The target was the ATP-dependent Clp protease adaptor ClpS from Bacteroidota.

Target sequence: MKEKSKVHESIDSGKNKIWSLTLYNDDIHTFDYVIKALIEVCGHDFVQAEQCAFITHYKGRCQVRTGEREDLKPMKERLVVKELKAIIE

Starting nanobody: QVQLQESGGGLVQAGGSLRLSCVASGRSLEDSSDVWFRQAPGKERKFVAAIYSRRTLYAESVKGRFTISRDNAKNTVHLQMNSLKPEDTAVYYCHSYDRTTKRKYWGKGTQVTVSS

Modelled complex:
Amino acid sequence: MKEKSKVHESIDSGKNKIWSLTLYNDDIHTFDYVIKALIEVCGHDFVQAEQCAFITHYKGRCQVRTGEREDLKPMKERLVVKELKAIIE
Amino acid sequence: QVQLQESGGGLVQAGGSLRLSCVASGRSLEDSSDVWFRQAPGKERKFVAAIYSRRTLYAESVKGRFTISRDNAKNTVHLQMNSLKPEDTAVYYCHSYDRTTKRKYWGKGTQVTVSS
Repeated sequence: MKEKSKVHESIDSGKNKIWSLTLYNDDIHTFDYVIKALIEVCGHDFVQAEQCAFITHYKGRCQVRTGEREDLKPMKERLVVKELKAIIE
Repeated sequence: QVQLQESGGGLVQAGGSLRLSCVASGRSLEDSSDVWFRQAPGKERKFVAAIYSRRTLYAESVKGRFTISRDNAKNTVHLQMNSLKPEDTAVYYCHSYDRTTKRKYWGKGTQVTVSS
């Protein structure tokens, strides 16, 4: 995968923007729950999902995907349906 | 070049069992992260089970009934499905991520139909 999609020039002058889908920690869901959600929704493999779940728990948040906002929106919505805190930023 | 081939699907009565297999051909995938997904008609593809090395994860709806395993000698991942329910009816897909080459592979799917 290209780690970042080609970014269309934003309305902020002089800078291209790559959107990020970020998962934020909660105190409710288990590591396994988060890992399964990342595999299912974001296309992570097992090891990638484990690492992101760890980072989210211990550092408070983890970028789980980058790309076009329209590609990230359905992923965010599916994570929100699973009661996870996800933001496109 | 690498191809994944699922087999073992079919029609079974509720309470029955099936064993799905996913064979990788072309080259060995010994350092792989493998997942079974399933997709019912008109629904999103859902996680069923994953395995990497000796670690496994299961969807809550299948925990205790399904077992994922890997036979590295045969380059094959299995999904043993017991106590099947009509709700398990779906096309089952295997997915493999080769952690050495960073390549992802999908099988074409195998239909599982559980009649009541």

Nothing was measured at the bench, and every structure and effect on binding described here was computed.

## Step 1: Positions 33 and 57

Under S33→D + L57→R, the predicted interface became far weaker. In the starting binder, S33 of CDR1 lay against target D45 and hydrogen-bonded to the backbone of target F46, while L57 of CDR2 nestled among target D32, I35, K36 and F46. The variant could not be placed reliably. Aspartate may have repelled D45, and arginine may have fitted the leucine's niche poorly, but the two effects were not separated. The starting design remained the incumbent.

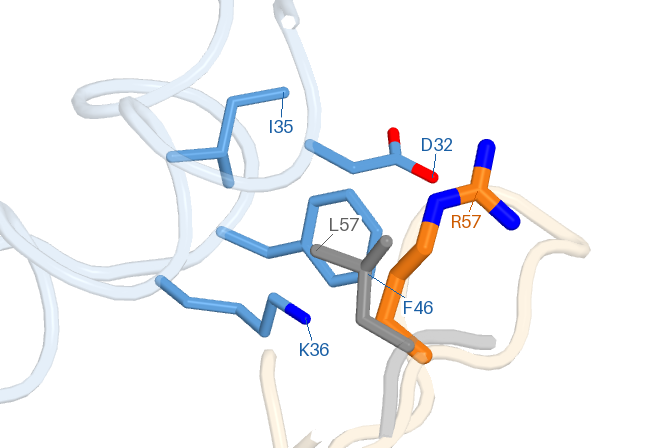
L57→R overlaid on the earlier pose near target D32, I35, K36 and F46, with the old side chain gray, the new one orange and target residues blue. Each close-up shows one of several predicted models, with close polar atoms joined by dashes; only those that persist from model to model count as bonds in the text.

## Step 2: Position 52

Y52→H yielded a binder predicted to grip the target more firmly than the incumbent. This CDR2 tyrosine had rested on target F46 and V47, and histidine kept both partners. The smaller ring could evidently cover the same hydrophobic patch, although the contacts did not explain its advantage. H52 was carried forward.

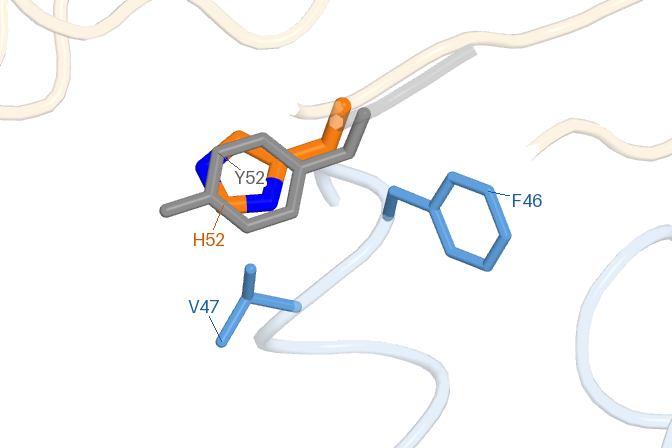
Y52→H beside target F46 and V47.

## Step 3: Position 97

As a result of Y97→W, much predicted affinity was lost. Both rings leaned on target D45 from CDR3, but with tryptophan two hydrogen bonds disappeared elsewhere, one from binder S33 to target D45 and one from the backbone of binder F47 to target E40. The larger indole may have shifted the binder on its site, disturbing contacts well beyond its own. Y97 was kept.

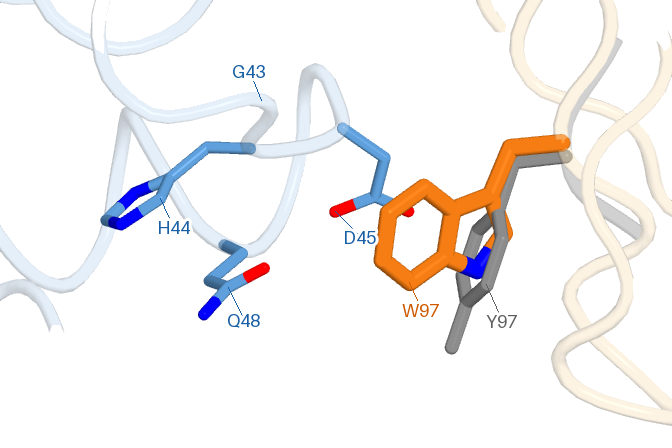
Y97→W with target G43, H44, D45 and Q48.

## Step 4: Position 57

The status of L57→R alone was one of sharply diminished predicted affinity. Leucine had joined hydrophobic target I35 and F46, with target D32 and K36 alongside, whereas the arginine variant had no dependable bound arrangement. A nearby aspartate might seem to invite a cation, but this one probably also had to face a lysine and give up water against nonpolar surface. The replacement, damaging even without S33→D, was discarded.

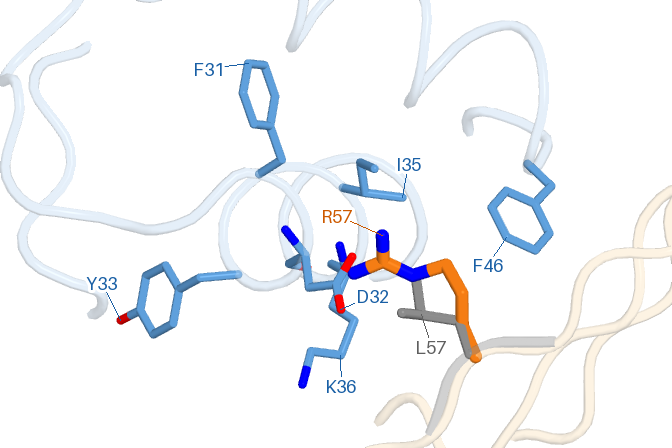
L57→R superimposed on the earlier pose among target F31, D32, Y33, I35, K36 and F46.

## Step 5: Position 57

Swapped into the incumbent, L57→Y severely impaired modelled binding. No convincing complex emerged to show tyrosine taking over leucine's contacts with target D32, I35, K36 and F46. Since tyrosine is uncharged, charge alone could not account for the sensitivity of this position. The niche appeared to select for shape as well, preferring a compact aliphatic group to a long, flat ring. Leucine stayed.

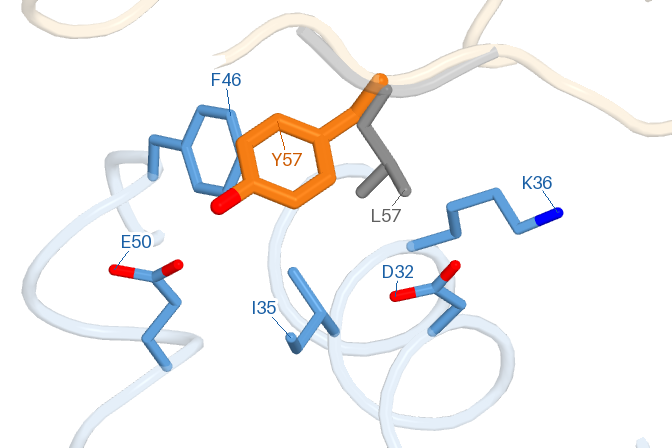
L57→Y laid over the earlier pose, with target D32, I35, K36, F46 and E50.

## Step 6: Position 55

Variant R55→Y was classed by the prediction as strongly affinity-lowering. The CDR2 arginine had done two jobs, lying against target F46 and forming a salt bridge with target E50. Tyrosine could in principle supply the nonpolar contact but not the charge, and the variant's position on the target was uncertain. Loss of the ion pair was a likely cause, and R55 was retained.

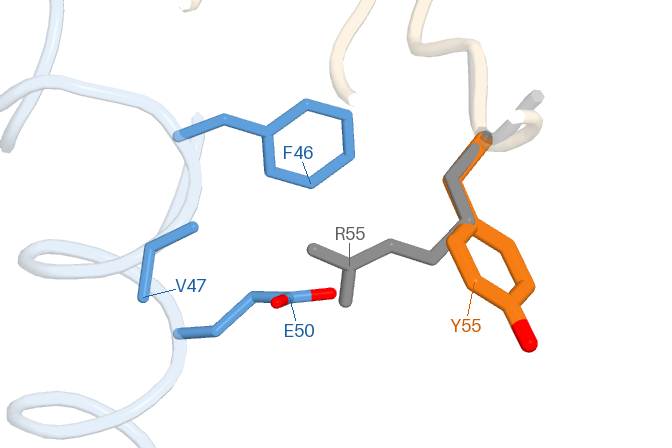
R55→Y overlaid on the earlier pose beside target F46, V47 and E50.

## Step 7: Positions 50, 97 and 104

Under A50→V + Y97→K + K104→E, the computed interface grew stronger. In CDR2, alanine had touched only target F46, while valine also reached target I39. In CDR3, K97 preserved tyrosine's contact with target D45 and added hydrogen bonds to target Q48 and the backbone of target G43. Binder K104 had previously bonded to G43, which E104 only grazed.

Elsewhere, binder K102 gained a salt bridge with target D45, and binder S33 lost a hydrogen bond to that residue. Fuller hydrophobic packing and better-placed positive charge plausibly outweighed the losses, though no single replacement could be credited. All three entered the incumbent.

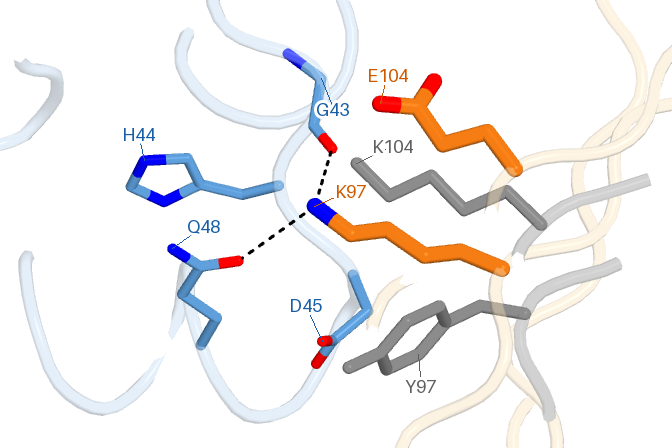
Y97→K + K104→E near target G43, H44, D45 and Q48.

## Step 8: Positions 33, 55 and 102

S33→D + R55→Y + K102→S yielded a binder expected to hold the target far less firmly, with no well-defined binding mode. Binder R55 and K102 had formed salt bridges with target E50 and D45, respectively. Both cations were removed, and an acid replaced the serine beside D45. Every change plausibly worked against this acidic surface, but R55→Y had already been damaging alone and might have sufficed. None was adopted.

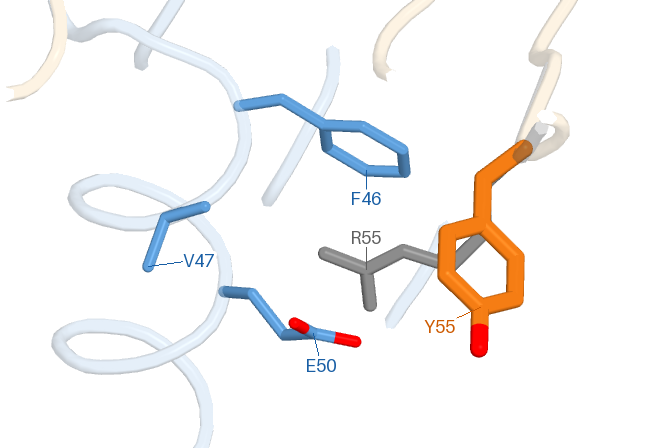
R55→Y set onto the earlier pose, with target F46, V47 and E50.

## Step 9: Positions 57, 59 and 104

As a result of L57→F + A59→G + E104→D, predicted affinity fell steeply, and the bound geometry became uncertain. Binder A59 in CDR2 and E104 had only brushed target K36 and G43, respectively, whereas L57 was closely engaged around target I35 and F46. Suspicion therefore fell on phenylalanine, a ring much like the earlier tyrosine, although glycine could also have loosened the backbone. The incumbent stood.

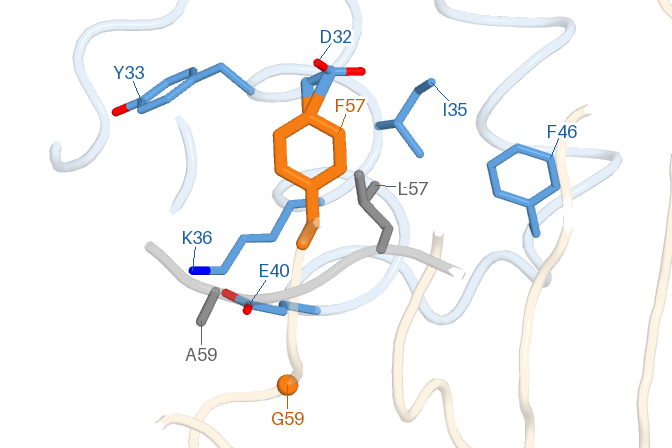
L57→F + A59→G with target D32, Y33, I35, K36, E40 and F46.

## Step 10: Position 33

For S33→H, the verdict was greatly diminished computed affinity. Serine had fitted against target D45 while hydrogen-bonding to the backbone of target F46, and the histidine variant gave no trustworthy complex. Histidine can also make hydrogen bonds, but a backbone partner has little freedom to adjust, and the ring probably demanded more room than was available. S33 stayed.

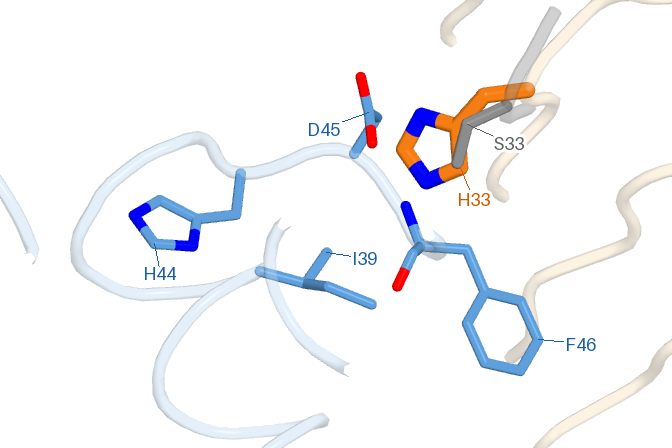
S33→H beside target I39, H44, D45 and F46.

## Step 11: Positions 57 and 99

Introduced into the incumbent, L57→E + R99→V badly impaired predicted binding and left the binder's placement unresolved. Glutamate put a negative charge where leucine had met target I35 and F46, close to target D32. Valine removed the CDR3 arginine that had paired with target D45 and touched target V47. Either change could have been costly, and both were dropped.

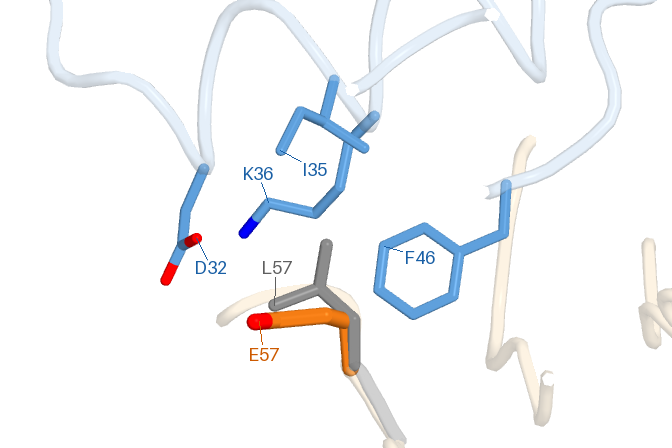
L57→E superimposed on the earlier pose among target D32, I35, K36 and F46.

## Step 12: Positions 58 and 97

Variant Y58→N + K97→H was predicted to be strongly affinity-lowering. Binder position 58, in CDR2, bonded to target K36 through its backbone, and asparagine preserved that bond. Histidine still touched target D45 but lacked lysine's hydrogen bonds to target G43 and Q48, and the salt bridge from binder K102 to D45 also vanished. These losses pointed toward position 97, where a short, mostly neutral ring would poorly mimic a flexible cation, without clearing N58 of a role. Neither replacement was kept.

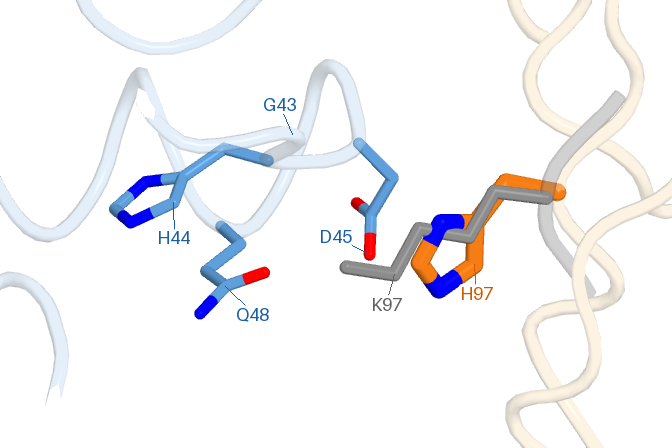
K97→H with target G43, H44, D45 and Q48.

## Step 13: Positions 35, 50 and 57

Under V35→I + V50→M + L57→Y, the modelled interface became much weaker, and no reliable arrangement was found. Binder V35 in CDR1 had touched target I39, while binder V50 spanned I39 and target F46, which binder L57 also contacted. Enlarging all three may have overfilled this hydrophobic region. However, L57→Y had been harmful alone, so the step said little about the other two. The incumbent was unchanged.

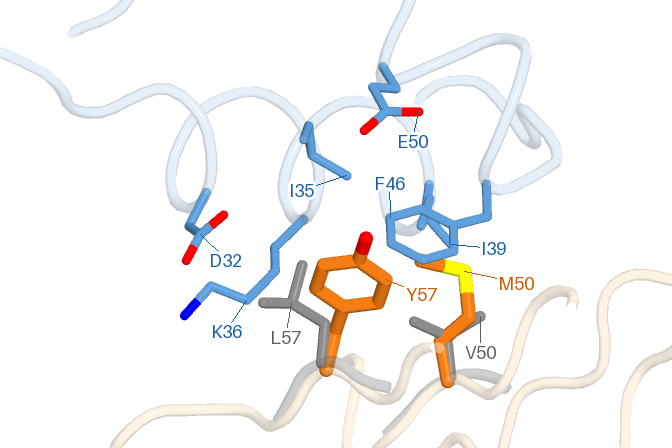
V50→M + L57→Y laid over the earlier pose, with target D32, I35, K36, I39, F46 and E50.

## Step 14: Position 104

E104→T yielded a binder predicted to grip less firmly than the incumbent. Glutamate had made only glancing contact with target G43, and threonine had no persistent partner on the target. So small a difference in contacts did not explain the loss, though an indirect effect on the lysine-rich CDR3 loop was conceivable. E104 was retained.

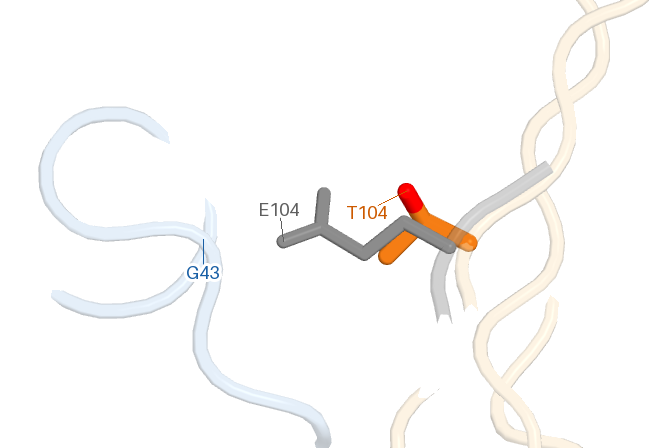
E104→T near target G43.

## Step 15: Positions 28 and 52

As a result of S28→T + H52→Y, predicted affinity was gained. Neither serine nor threonine at CDR1 position 28 made lasting contact with the target, and the restored tyrosine lay on target F46 and V47 as histidine had. The contacts thus offered no explanation. Because histidine had been preferred in step 2, either the intervening replacements had altered that preference or T28 helped indirectly. Both changes were carried forward.

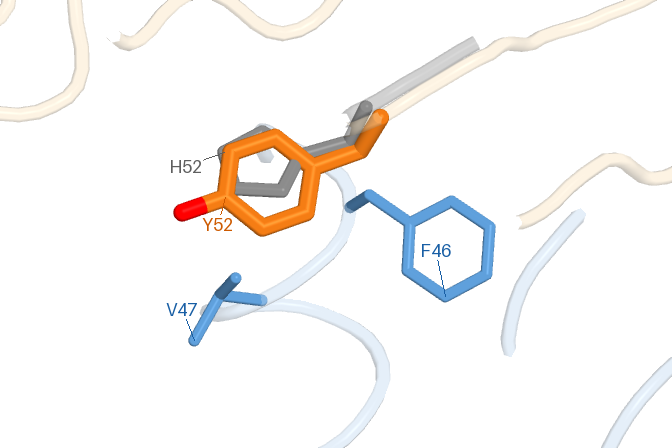
H52→Y beside target F46 and V47.

## Step 16: Position 35

The outcome of V35→R was a predicted affinity far below the incumbent's. Valine had provided a small nonpolar partner for target I39, and the arginine variant could not be positioned with confidence. A long, charged side chain probably found neither space nor adequate solvation against that isoleucine. V35 stayed.

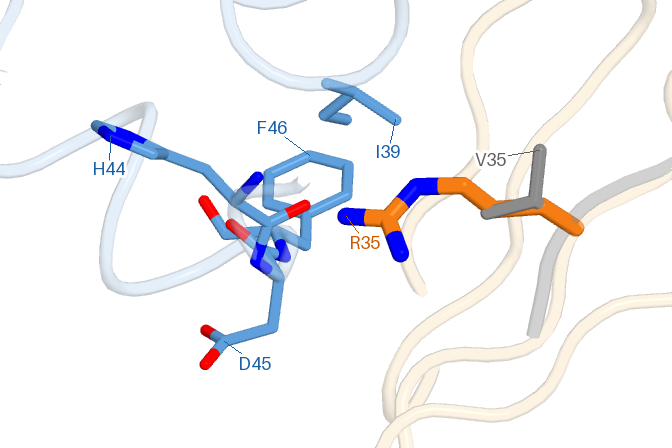
V35→R overlaid on the earlier pose near target I39, H44, D45 and F46.

## Step 17: Positions 33, 58 and 99

Swapped into the incumbent, S33→N + Y58→D + R99→L greatly impaired computed binding and left no clear bound orientation. Asparagine added bulk where serine had bonded to the backbone of target F46, and leucine could not reproduce arginine's salt bridge with target D45. The bond from binder position 58 to target K36 used the binder's backbone and might have tolerated a new side chain. The loss could not be apportioned, and the set was rejected.

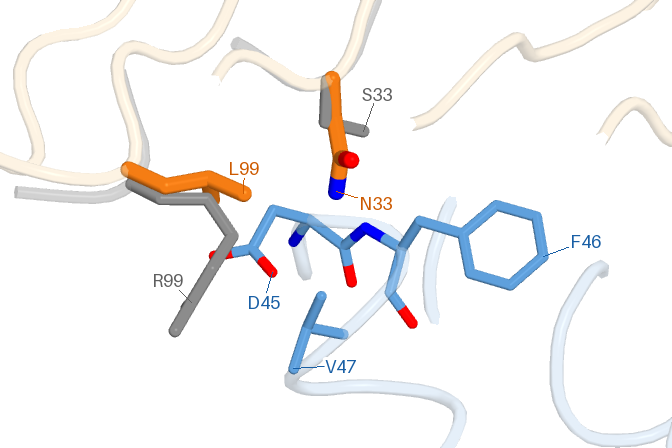
S33→N + R99→L set onto the earlier pose, with target D45, F46 and V47.

## What the predictions favored

The best design was the incumbent from step 15, predicted to bind far better than the start and modelled with a confident interface. It carried S28→T + A50→V + Y97→K + K104→E, position 52 having returned to tyrosine.

Final nanobody: QVQLQESGGGLVQAGGSLRLSCVASGRTLEDSSDVWFRQAPGKERKFVAVIYSRRTLYAESVKGRFTISRDNAKNTVHLQMNSLKPEDTAVYYCHSKDRTTKREYWGKGTQVTVSS

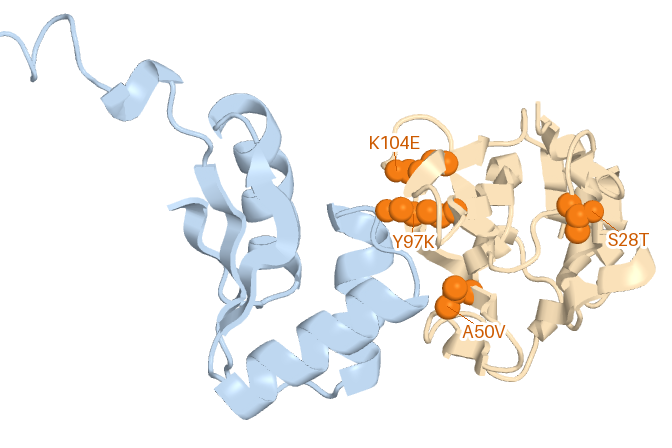
The whole final complex, with the target pale blue, the binder pale orange and side chains that differ from the start as orange spheres.

The predictions favored compact aliphatic side chains over the hydrophobic patch formed by target I35, I39 and F46, supplied here by binder V35, V50 and L57. A ring at binder position 52, either tyrosine or histidine, covered target F46 and V47, while the small binder S33 reached the backbone of F46. In the binder's framework, F47 lay against target K36, I39 and E40, and E44 paired with target R78, although neither was varied.

Around that patch, the favored binder offered long, flexible cations: R55 for target E50, R99 and K102 for target D45, and K97 for D45 and the backbone of target G43. Glutamate was preferred to threonine at binder position 104 despite making little contact.

On the evidence of single replacements, the binder changes to avoid were arginine at 35 or 57, tyrosine at 55 or 57, histidine at 33 and tryptophan at 97. Combined replacements suggested, less conclusively, the same caution about acids at 33 or 57 and about removing the cations near target D45. Predicted binding was best with a closely fitted nonpolar centre, free of added charge or oversized rings, and positive side chains meeting the acids at its edge.